The target is a transposase IS200-like domain-containing protein from Alteromonadales. Its binding site spans several beta strands and the loops beside them.

Target sequence: MEVRVSSHGLYRLQYHVVWVTKYRRRILKPFVVEYLRKVLPKLLRSMPGVTIERMGFDNDHMHMLMVIPPKYSIAEVMGKLKAQSASNMRKTFKWLGKVYWNENIVWSPGYFVSSVGLDEHTIRNYVEHQGRKDSDQLRMEL

Starting minibinder sequence: MDFNFEEIFDVDYVFVDDGYYPKSFERRVDKFYKLMRKAKENGDEKLFKEVEDRMFDFVDEFERERERERRRQ

Backbone model:
Amino acid sequence: MEVRVSSHGLYRLQYHVVWVTKYRRRILKPFVVEYLRKVLPKLLRSMPGVTIERMGFDNDHMHMLMVIPPKYSIAEVMGKLKAQSASNMRKTFKWLGKVYWNENIVWSPGYFVSSVGLDEHTIRNYVEHQGRKDSDQLRMEL
Amino acid sequence: MDFNFEEIFDVDYVFVDDGYYPKSFERRVDKFYKLMRKAKENGDEKLFKEVEDRMFDFVDEFERERERERRRQ
């Protein structure tokens, strides 16, 4: 697959990611969610170019729309982000130790990932014209 | 930054894990993906989420069973 220098390349770099909590425990309470919304972007500082564009939460799983540049393996990004977020959560929310018998886990070991399929108009809106003078154009000149 | 499922309606779900899974597990997950894709094609977001929830249950039970087996060894 060719990554074009334009929005087509960036469009191919977007992924929908789903993490499920270990044992589907309903640990993603509102205050945990608010914490994760702050912590996850901070953890990405160690991986320049990786961004989280959107987050959504349910009680036992979360969704992310991520940009992951091709220089990173998706598995490496997921492994680091899951391990670091779990460590931070366990330090902050000591009750997680009781939920998981003091095991150093929060997330199911696997994850779901898919490429985000956006039409050309959507790609242009997100990459070339987001916050620009002509922000209403959704057409992409790829 | 709340996740709006309607904004990503055209995504394909591909199960990817850090470890090895047998082909039988992959086939079961593939069946869930096919049902989710059909629900998406029909514009049935409620059914899509219901099937997704069942897939999460299946994966969770599989992982619990693997962990029980490892602990016996």
């Amino acid at each position: 697959m060719e990554v074009r220098v334009s929005s087509h390349g960036l469009y191919r770099l977007q992924y929908h990611v789903v993490w499920v909590t270990k044992y589907r425990r309903r640990i993603l309470k509102p205050f945990v969610v608010e914490y994760l919304r702050k912590v996850l972007p901070k953890l990405l500082r160690s991986m320049p170019g990786v961004t989280i564009e959107r987050m959504g939460f349910d009680n036992d799983h979360m969704h992310m729309l991520m940009v992951i540049p091709p220089k990173y393996s998706i598995a490496e990004v997921m492994g680091k982000l899951k391990a670091q977020s779990a460590s931070n959560m366990r330090k902050t929310f000591k009750w997680l130790g009781k939920v998981y018998w003091n095991e150093n886990i929060v997330w199911s070991p696997g994850y779901f990932v898919s490429s985000v399929g956006l039409d050309e108009h959507t790609i242009r809106n997100y990459v070339e014209h987001q916050g620009r003078k002509d922000s209403d154009q959704l057409r992409m000149e790829l | 930054m709340d996740f709006n499922f309607e904004e990503i309606f055209d995504v394909d779900y591909v199960f990817v894990d850090d470890g090895y899974y047998p082909k039988s597990f992959e086939r079961r997950v593939d069946k869930f993906y096919k049902l989710m894709r059909k629900a998406k094609e029909n514009g049935d977001e409620k059914l899509f989420k219901e099937v997704e929830d069942r897939m999460f249950d299946f994966v969770d039970e599989f992982e619990r069973e693997r962990e029980r087996e490892r602990r016996r060894q």

All structures and binding effects here are predictions from modelled interfaces, not measurements. In the starting model, binder V14 and V16 pair through their backbones with target V113 and Y111, while the binder's second helix lies across target F112, Y23 and R24. Each mutant is made from the template, the best binder so far.

Q: True or false: E7S/Y13F/F48Y would outperform the starting design in binding the target.

A: False, it is predicted to underperform badly. Binder S7 cannot keep E7's salt bridge to target R54, and F13 lacks the hydroxyl of Y13, which hydrogen-bonds to target H16. Binder F48 has no stable contact to lose. The mutant cannot be placed reliably, so the cause is uncertain.

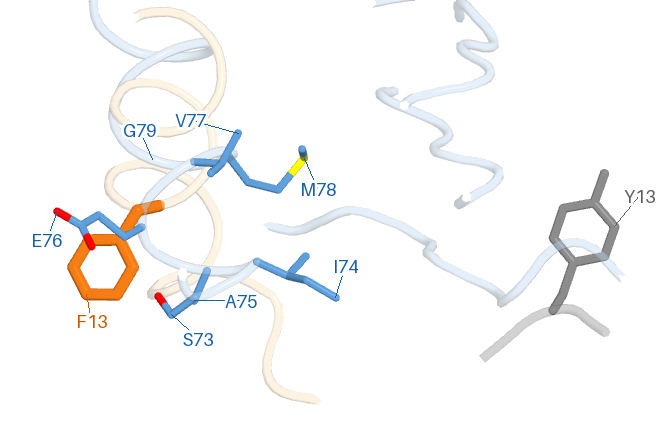
Y13F is overlaid on the earlier pose, with the old side chain gray, the new one orange and target residues S73 to G79 blue. Here and below, any dashes link polar atoms that lie close in one sampled model; only those that persist from model to model count as bonds in the text.

Q: True or false: F56R/D60Q/R64N binds less tightly than the template does.

A: True, predicted binding is far weaker. In the template, binder F56 nestles among target V18, V20, R24, H61 and F112, while binder D60 and R64 meet target Y23. No dependable pose emerges for the mutant. Burying a charge at the largely nonpolar position 56 is one plausible cost.

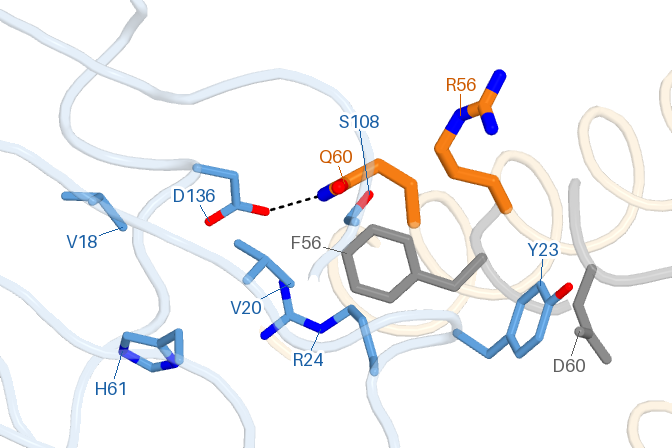
F56R/D60Q is shown with target residues including V18, V20, Y23, R24 and H61.

Q: Is M55Y/D60L something I'd regret ordering, binding-wise?

A: Probably; modelled binding gets much worse. Binder M55 rests on target F112, and binder D60 on target Y23 and R24. Tyrosine may crowd the first site, and leucine removes a negative charge beside an arginine, but the mutant's placement is too uncertain to check either idea.

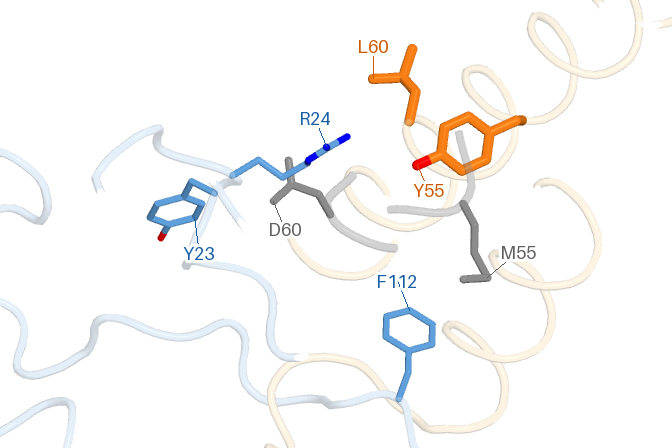
M55Y/D60L is overlaid on the earlier pose with target Y23, R24 and F112.

Q: True or false: D12N/G19D/F56L would outperform the template.

A: True, it is predicted to bind better. Binder L56 gives up target V18 but keeps V20, R24, H61 and F112, so a smaller hydrophobic side chain seems to fit. Binder N12 loses a backbone hydrogen bond to target S114, and position 19 still makes no lasting contact. Elsewhere, binder Y13 reaches target F112 and binder E52 hydrogen-bonds to target H63, which may contribute. No single mutation can take the credit, and all three enter the template.

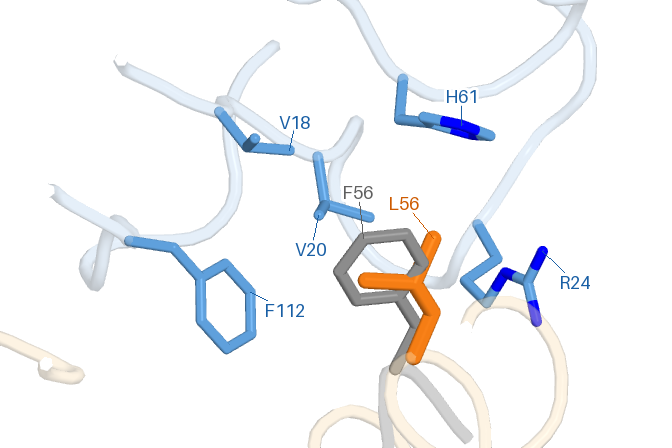
F56L is shown with target V18, V20, R24, H61 and F112.

Q: True or false: D53N/D60L binds less tightly than the template.

A: True, by a wide predicted margin. Both binder aspartates touch target R24, D53 through a salt bridge. The mutant has no trustworthy pose, but neutralizing both plausibly weakens the attraction to that arginine.

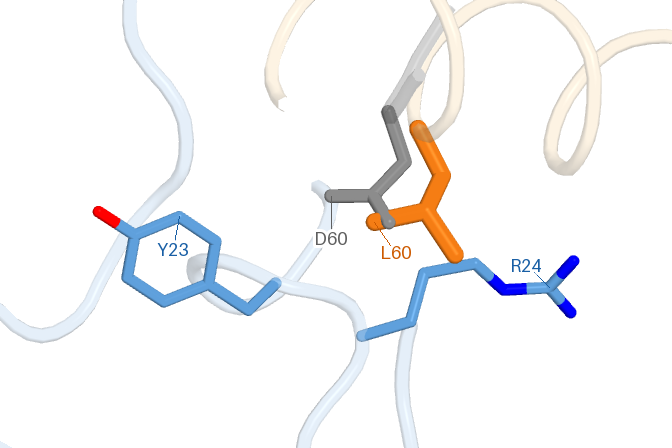
D60L is shown with target Y23 and R24.

Q: Would I regret ordering E7R/L56R?

A: Probably; computed binding falls sharply. Binder R7 puts a positive charge where E7 pairs with target R54, and binder R56 puts another where leucine lies against target V20, R24, H61 and F112. Repulsion could matter at either site, although the model settles on no clear arrangement.

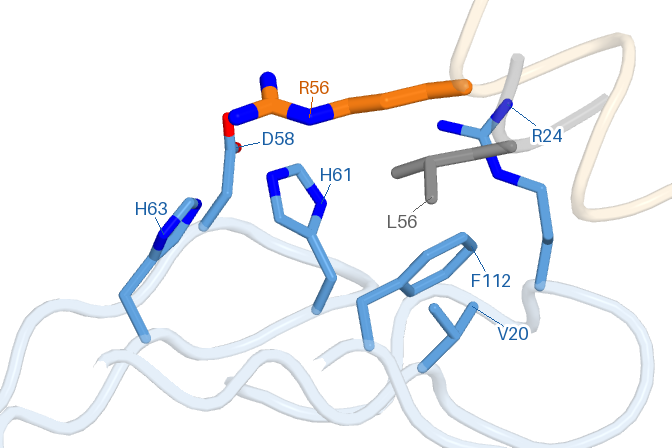
L56R is overlaid on the earlier pose with target V20, R24, D58, H61, H63 and F112.

Q: True or false: M1S/Y13F/D60L would outperform the template.

A: False, it is expected to fall far short. In the template, binder M1 touches target G56 and H63, binder Y13 hydrogen-bonds to target H16, and binder D60 lies against target Y23 and R24. Without a reliable mutant structure, these contacts cannot tell us which change matters.

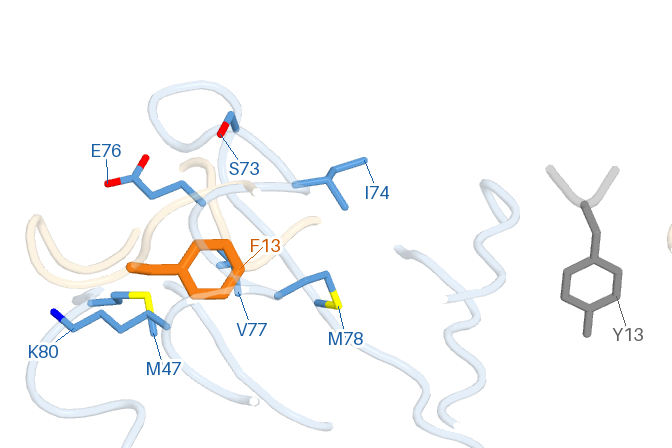
Y13F is overlaid on the earlier pose with target residues including M47, I74, V77 and M78.

Q: True or false: Y13F/D17S binds less tightly than the template.

A: False; it is predicted to bind more tightly. Binder F13 loses tyrosine's hydrogen bond to target H16 but stays against V18, F112 and S114. Binder S17 only grazes target G110, where D17 packs. Meanwhile, binder F5 gains target H16 and H63, and binder I8 gains target V116. This new loop packing may outweigh losses such as the hydrogen bond from binder E63 to target S108. Both mutations join the template, their separate effects unknown.

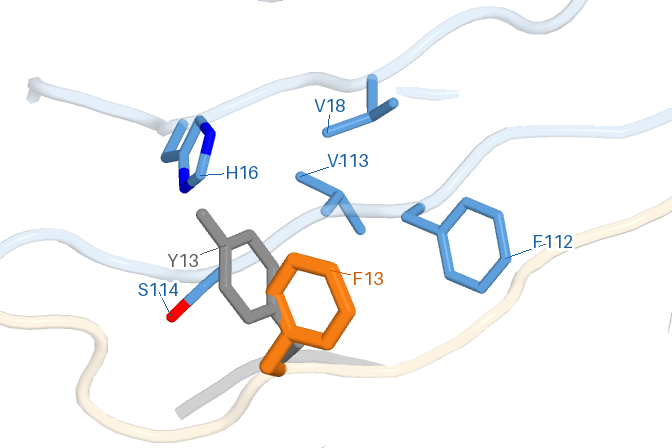
Y13F is shown with target H16, V18, F112, V113 and S114.

Q: Is F13I/L56A an order I'd regret?

A: Probably; predicted binding is much poorer. Binder F13 and L56 both lean on target F112, and L56 also meets target R24 and H61. Shrinking both may leave this patch underfilled, though there is no convincing pose to confirm it.

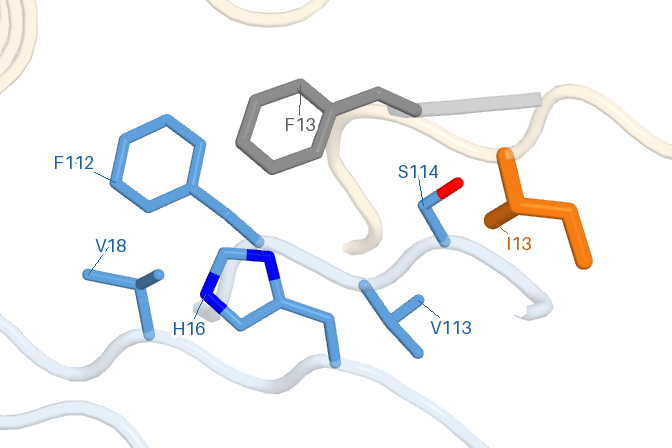
F13I is shown with target H16, V18, F112, V113 and S114.

Q: True or false: D10N/K23P/D60L would outperform the template.

A: False, its computed binding is far worse. Binder N10 loses D10's hydrogen bond to target H16 and its packing against S114, while binder L60 still touches target Y23 and R24. Binder position 23 stays off the interface, although proline could disturb its helix. The salt bridge from binder E7 to target R54 also disappears.

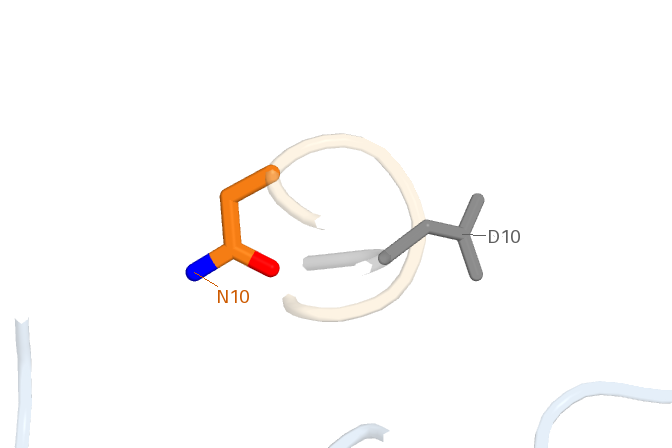
D10N is shown with the old binder overlaid on the new pose and no target residue near enough to draw.

Q: True or false: F9Q/V11H/F13A binds less tightly than the template.

A: False; predicted binding is roughly equal, and the template stays. Binder Q9 loses packing against target G117, L118 and D119, and binder A13 scarcely reaches the target. However, Q9 and H11 keep their backbone hydrogen bonds to target G117 and S115, respectively, and binder Y33 regains target F112. This stretch may depend more on its backbone than on large side chains.

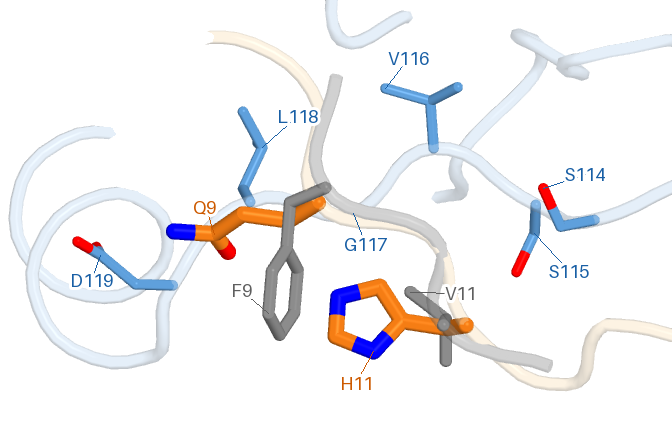
F9Q/V11H is shown with target residues S114 to D119.

Q: Would I regret choosing V14I/V16S/D57N?

A: Probably; modelled binding drops steeply. Binder I14 and S16 keep their strand pairing, with I14 adding contact with target M1 and E2, and S16 another hydrogen bond to target Y111. But binder N57 loses the salt bridge to target R24, the pose shifts, and binder E7 loses its bridge to target R54. The missing charge pairs may outweigh the additions.

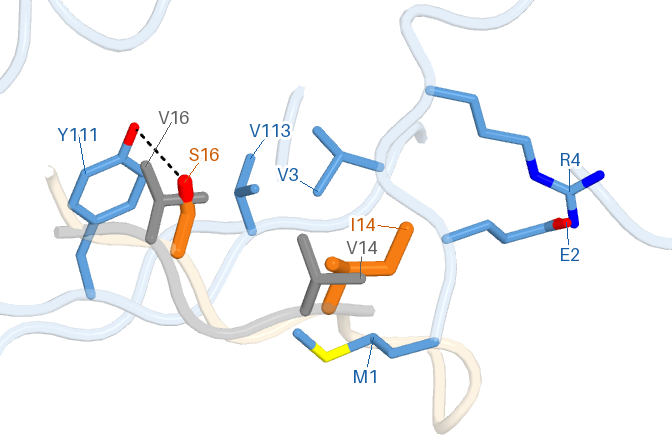
V14I/V16S is shown with target M1 to R4, Y111 and V113.

Q: True or false: M1S/D53N would outperform the template.

A: False, it is predicted to underperform. Binder position 1 only brushes the target in either form. Binder N53 hydrogen-bonds to target R24 but lacks aspartate's salt bridge, and binder V11 loses its backbone pairing with target S115. A neutral amide may be an incomplete substitute for the charge.

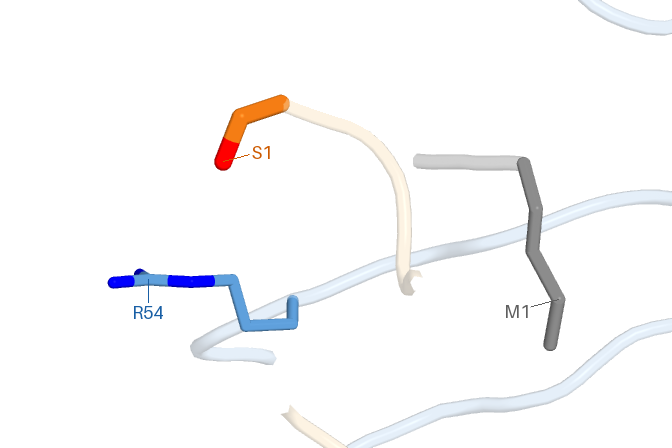
M1S is shown with target R54, the old binder overlaid on the new pose.

Q: True or false: D10N/D60L binds less tightly than the template.

A: True, far less tightly in the prediction. Binder N10 hydrogen-bonds to target S114 instead of H16, and binder F5 and I8 lose their recently gained packing. Binder L60 remains against target Y23 and R24, but without a complementary charge. Either mutation could be responsible.

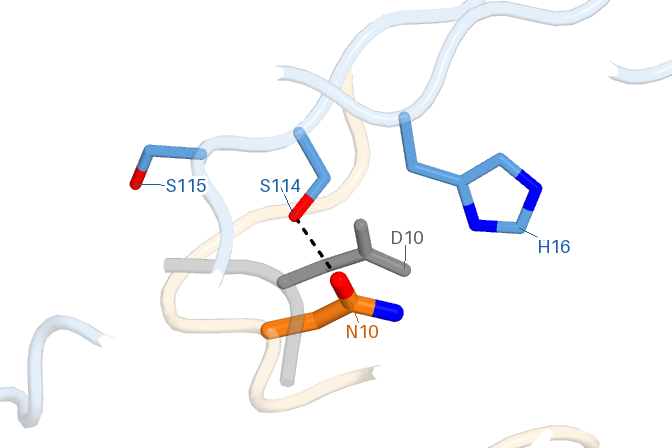
D10N is shown with target H16, S114 and S115.

Q: Is N12Y/F15I/E67F something I'd regret ordering?

A: Probably; expected binding is much weaker. Binder Y12 trades a backbone hydrogen bond to target S114 for contact with target L142. Binder I15 keeps target F112 but loses packing with G110 and Y111. Binder F67 gives up both the salt bridge to target K22 and the hydrogen bond to target Y23, which a phenyl side chain cannot supply. These losses may add up.

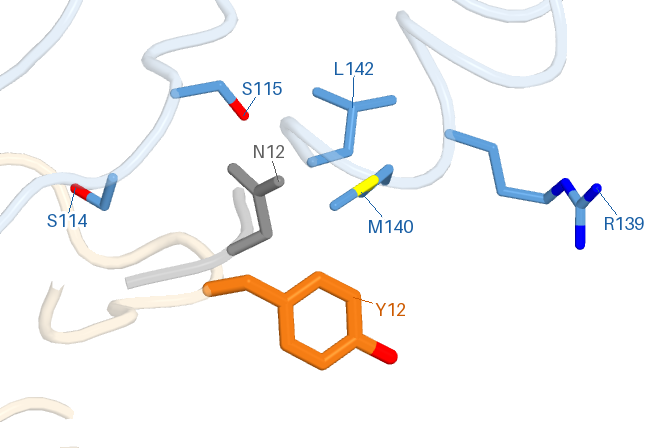
N12Y is shown with target S114, S115, R139, M140 and L142.

Q: True or false: D60L/R64Q would outperform the template.

A: False, computed binding is worse. Binder L60 keeps its neighbours, but Q64 loses R64's packing on target Y23 and its hydrogen bond to that residue's backbone. The salt bridge from binder E67 to target K22 goes too. Removing a positive charge near target R25 apparently does not compensate.

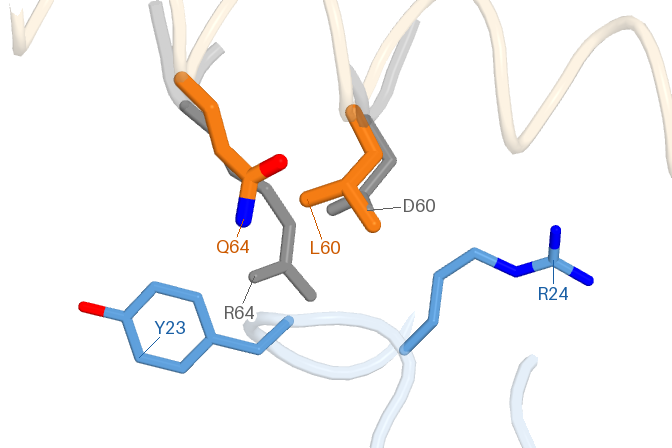
D60L/R64Q is shown with target Y23 and R24.

Q: True or false: E7K/D10N/E52D binds less tightly than the template.

A: True, the predicted loss is large. Binder K7 reverses the charge facing target R54, and N10 alters a hydrogen-bond partner of target H16. Binder D52 may be too short to keep E52's hydrogen bonds to target H61 and H63. The mutant's position is unresolved, so these explanations remain tentative.

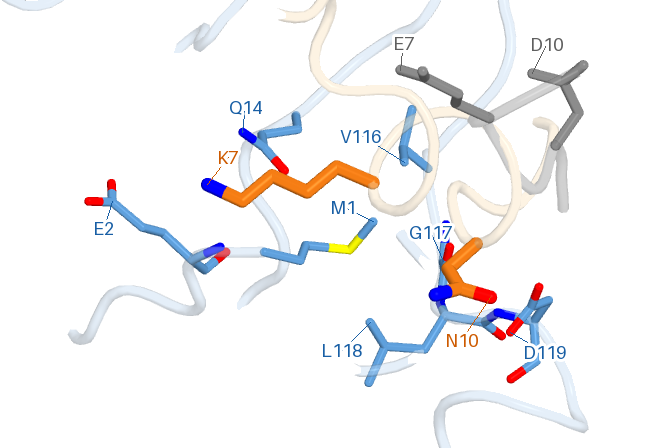
E7K/D10N is overlaid on the earlier pose with target residues including Q14 and V116 to D119.

The best design overall carries D12N/Y13F/D17S/G19D/F56L. It is predicted to bind far better than the start, with a confidently modelled interface.

Final sequence: MDFNFEEIFDVNFVFVSDDYYPKSFERRVDKFYKLMRKAKENGDEKLFKEVEDRMLDFVDEFERERERERRRQ

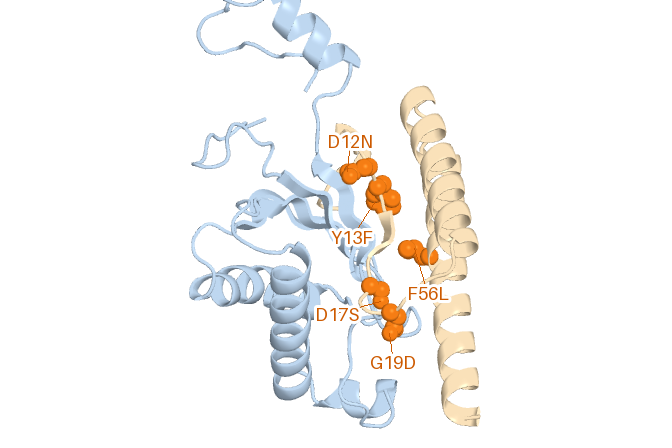
The whole final complex shows the target in pale blue, the binder in pale orange and side chains that differ from the start as orange spheres.

The predictions favor a binder that follows the target's exposed backbone: binder positions 9, 11, 14 and 16 pair with target G117, S115, V113 and Y111. Beside them, hydrophobic binder residues F13, F15, V29, M55, L56 and V59 surround target F112. Position 56 accommodates leucine or phenylalanine, whereas mutants carrying arginine or alanine there fare badly. Position 13 seems more forgiving, since a mutant with alanine ties. Nearer the binder's N terminus, nonpolar F3, F5 and I8 cover target H16.

Around this core, the predictions favor acidic binder side chains facing the target's positive charges: E7 for target R54, D53, D57 and D60 for target R24, and E67 for target K22. They also favor keeping the hydrogen bonds from binder D10 to target H16, binder E52 to target H61 and H63, and binder R64 to target Y23.

The changes to avoid are neutralizing or reversing those acids, putting a positive charge at position 56, and shrinking positions 13 and 56 together. Every mutant containing D60L or D10N loses predicted binding, although neither mutation is tested alone.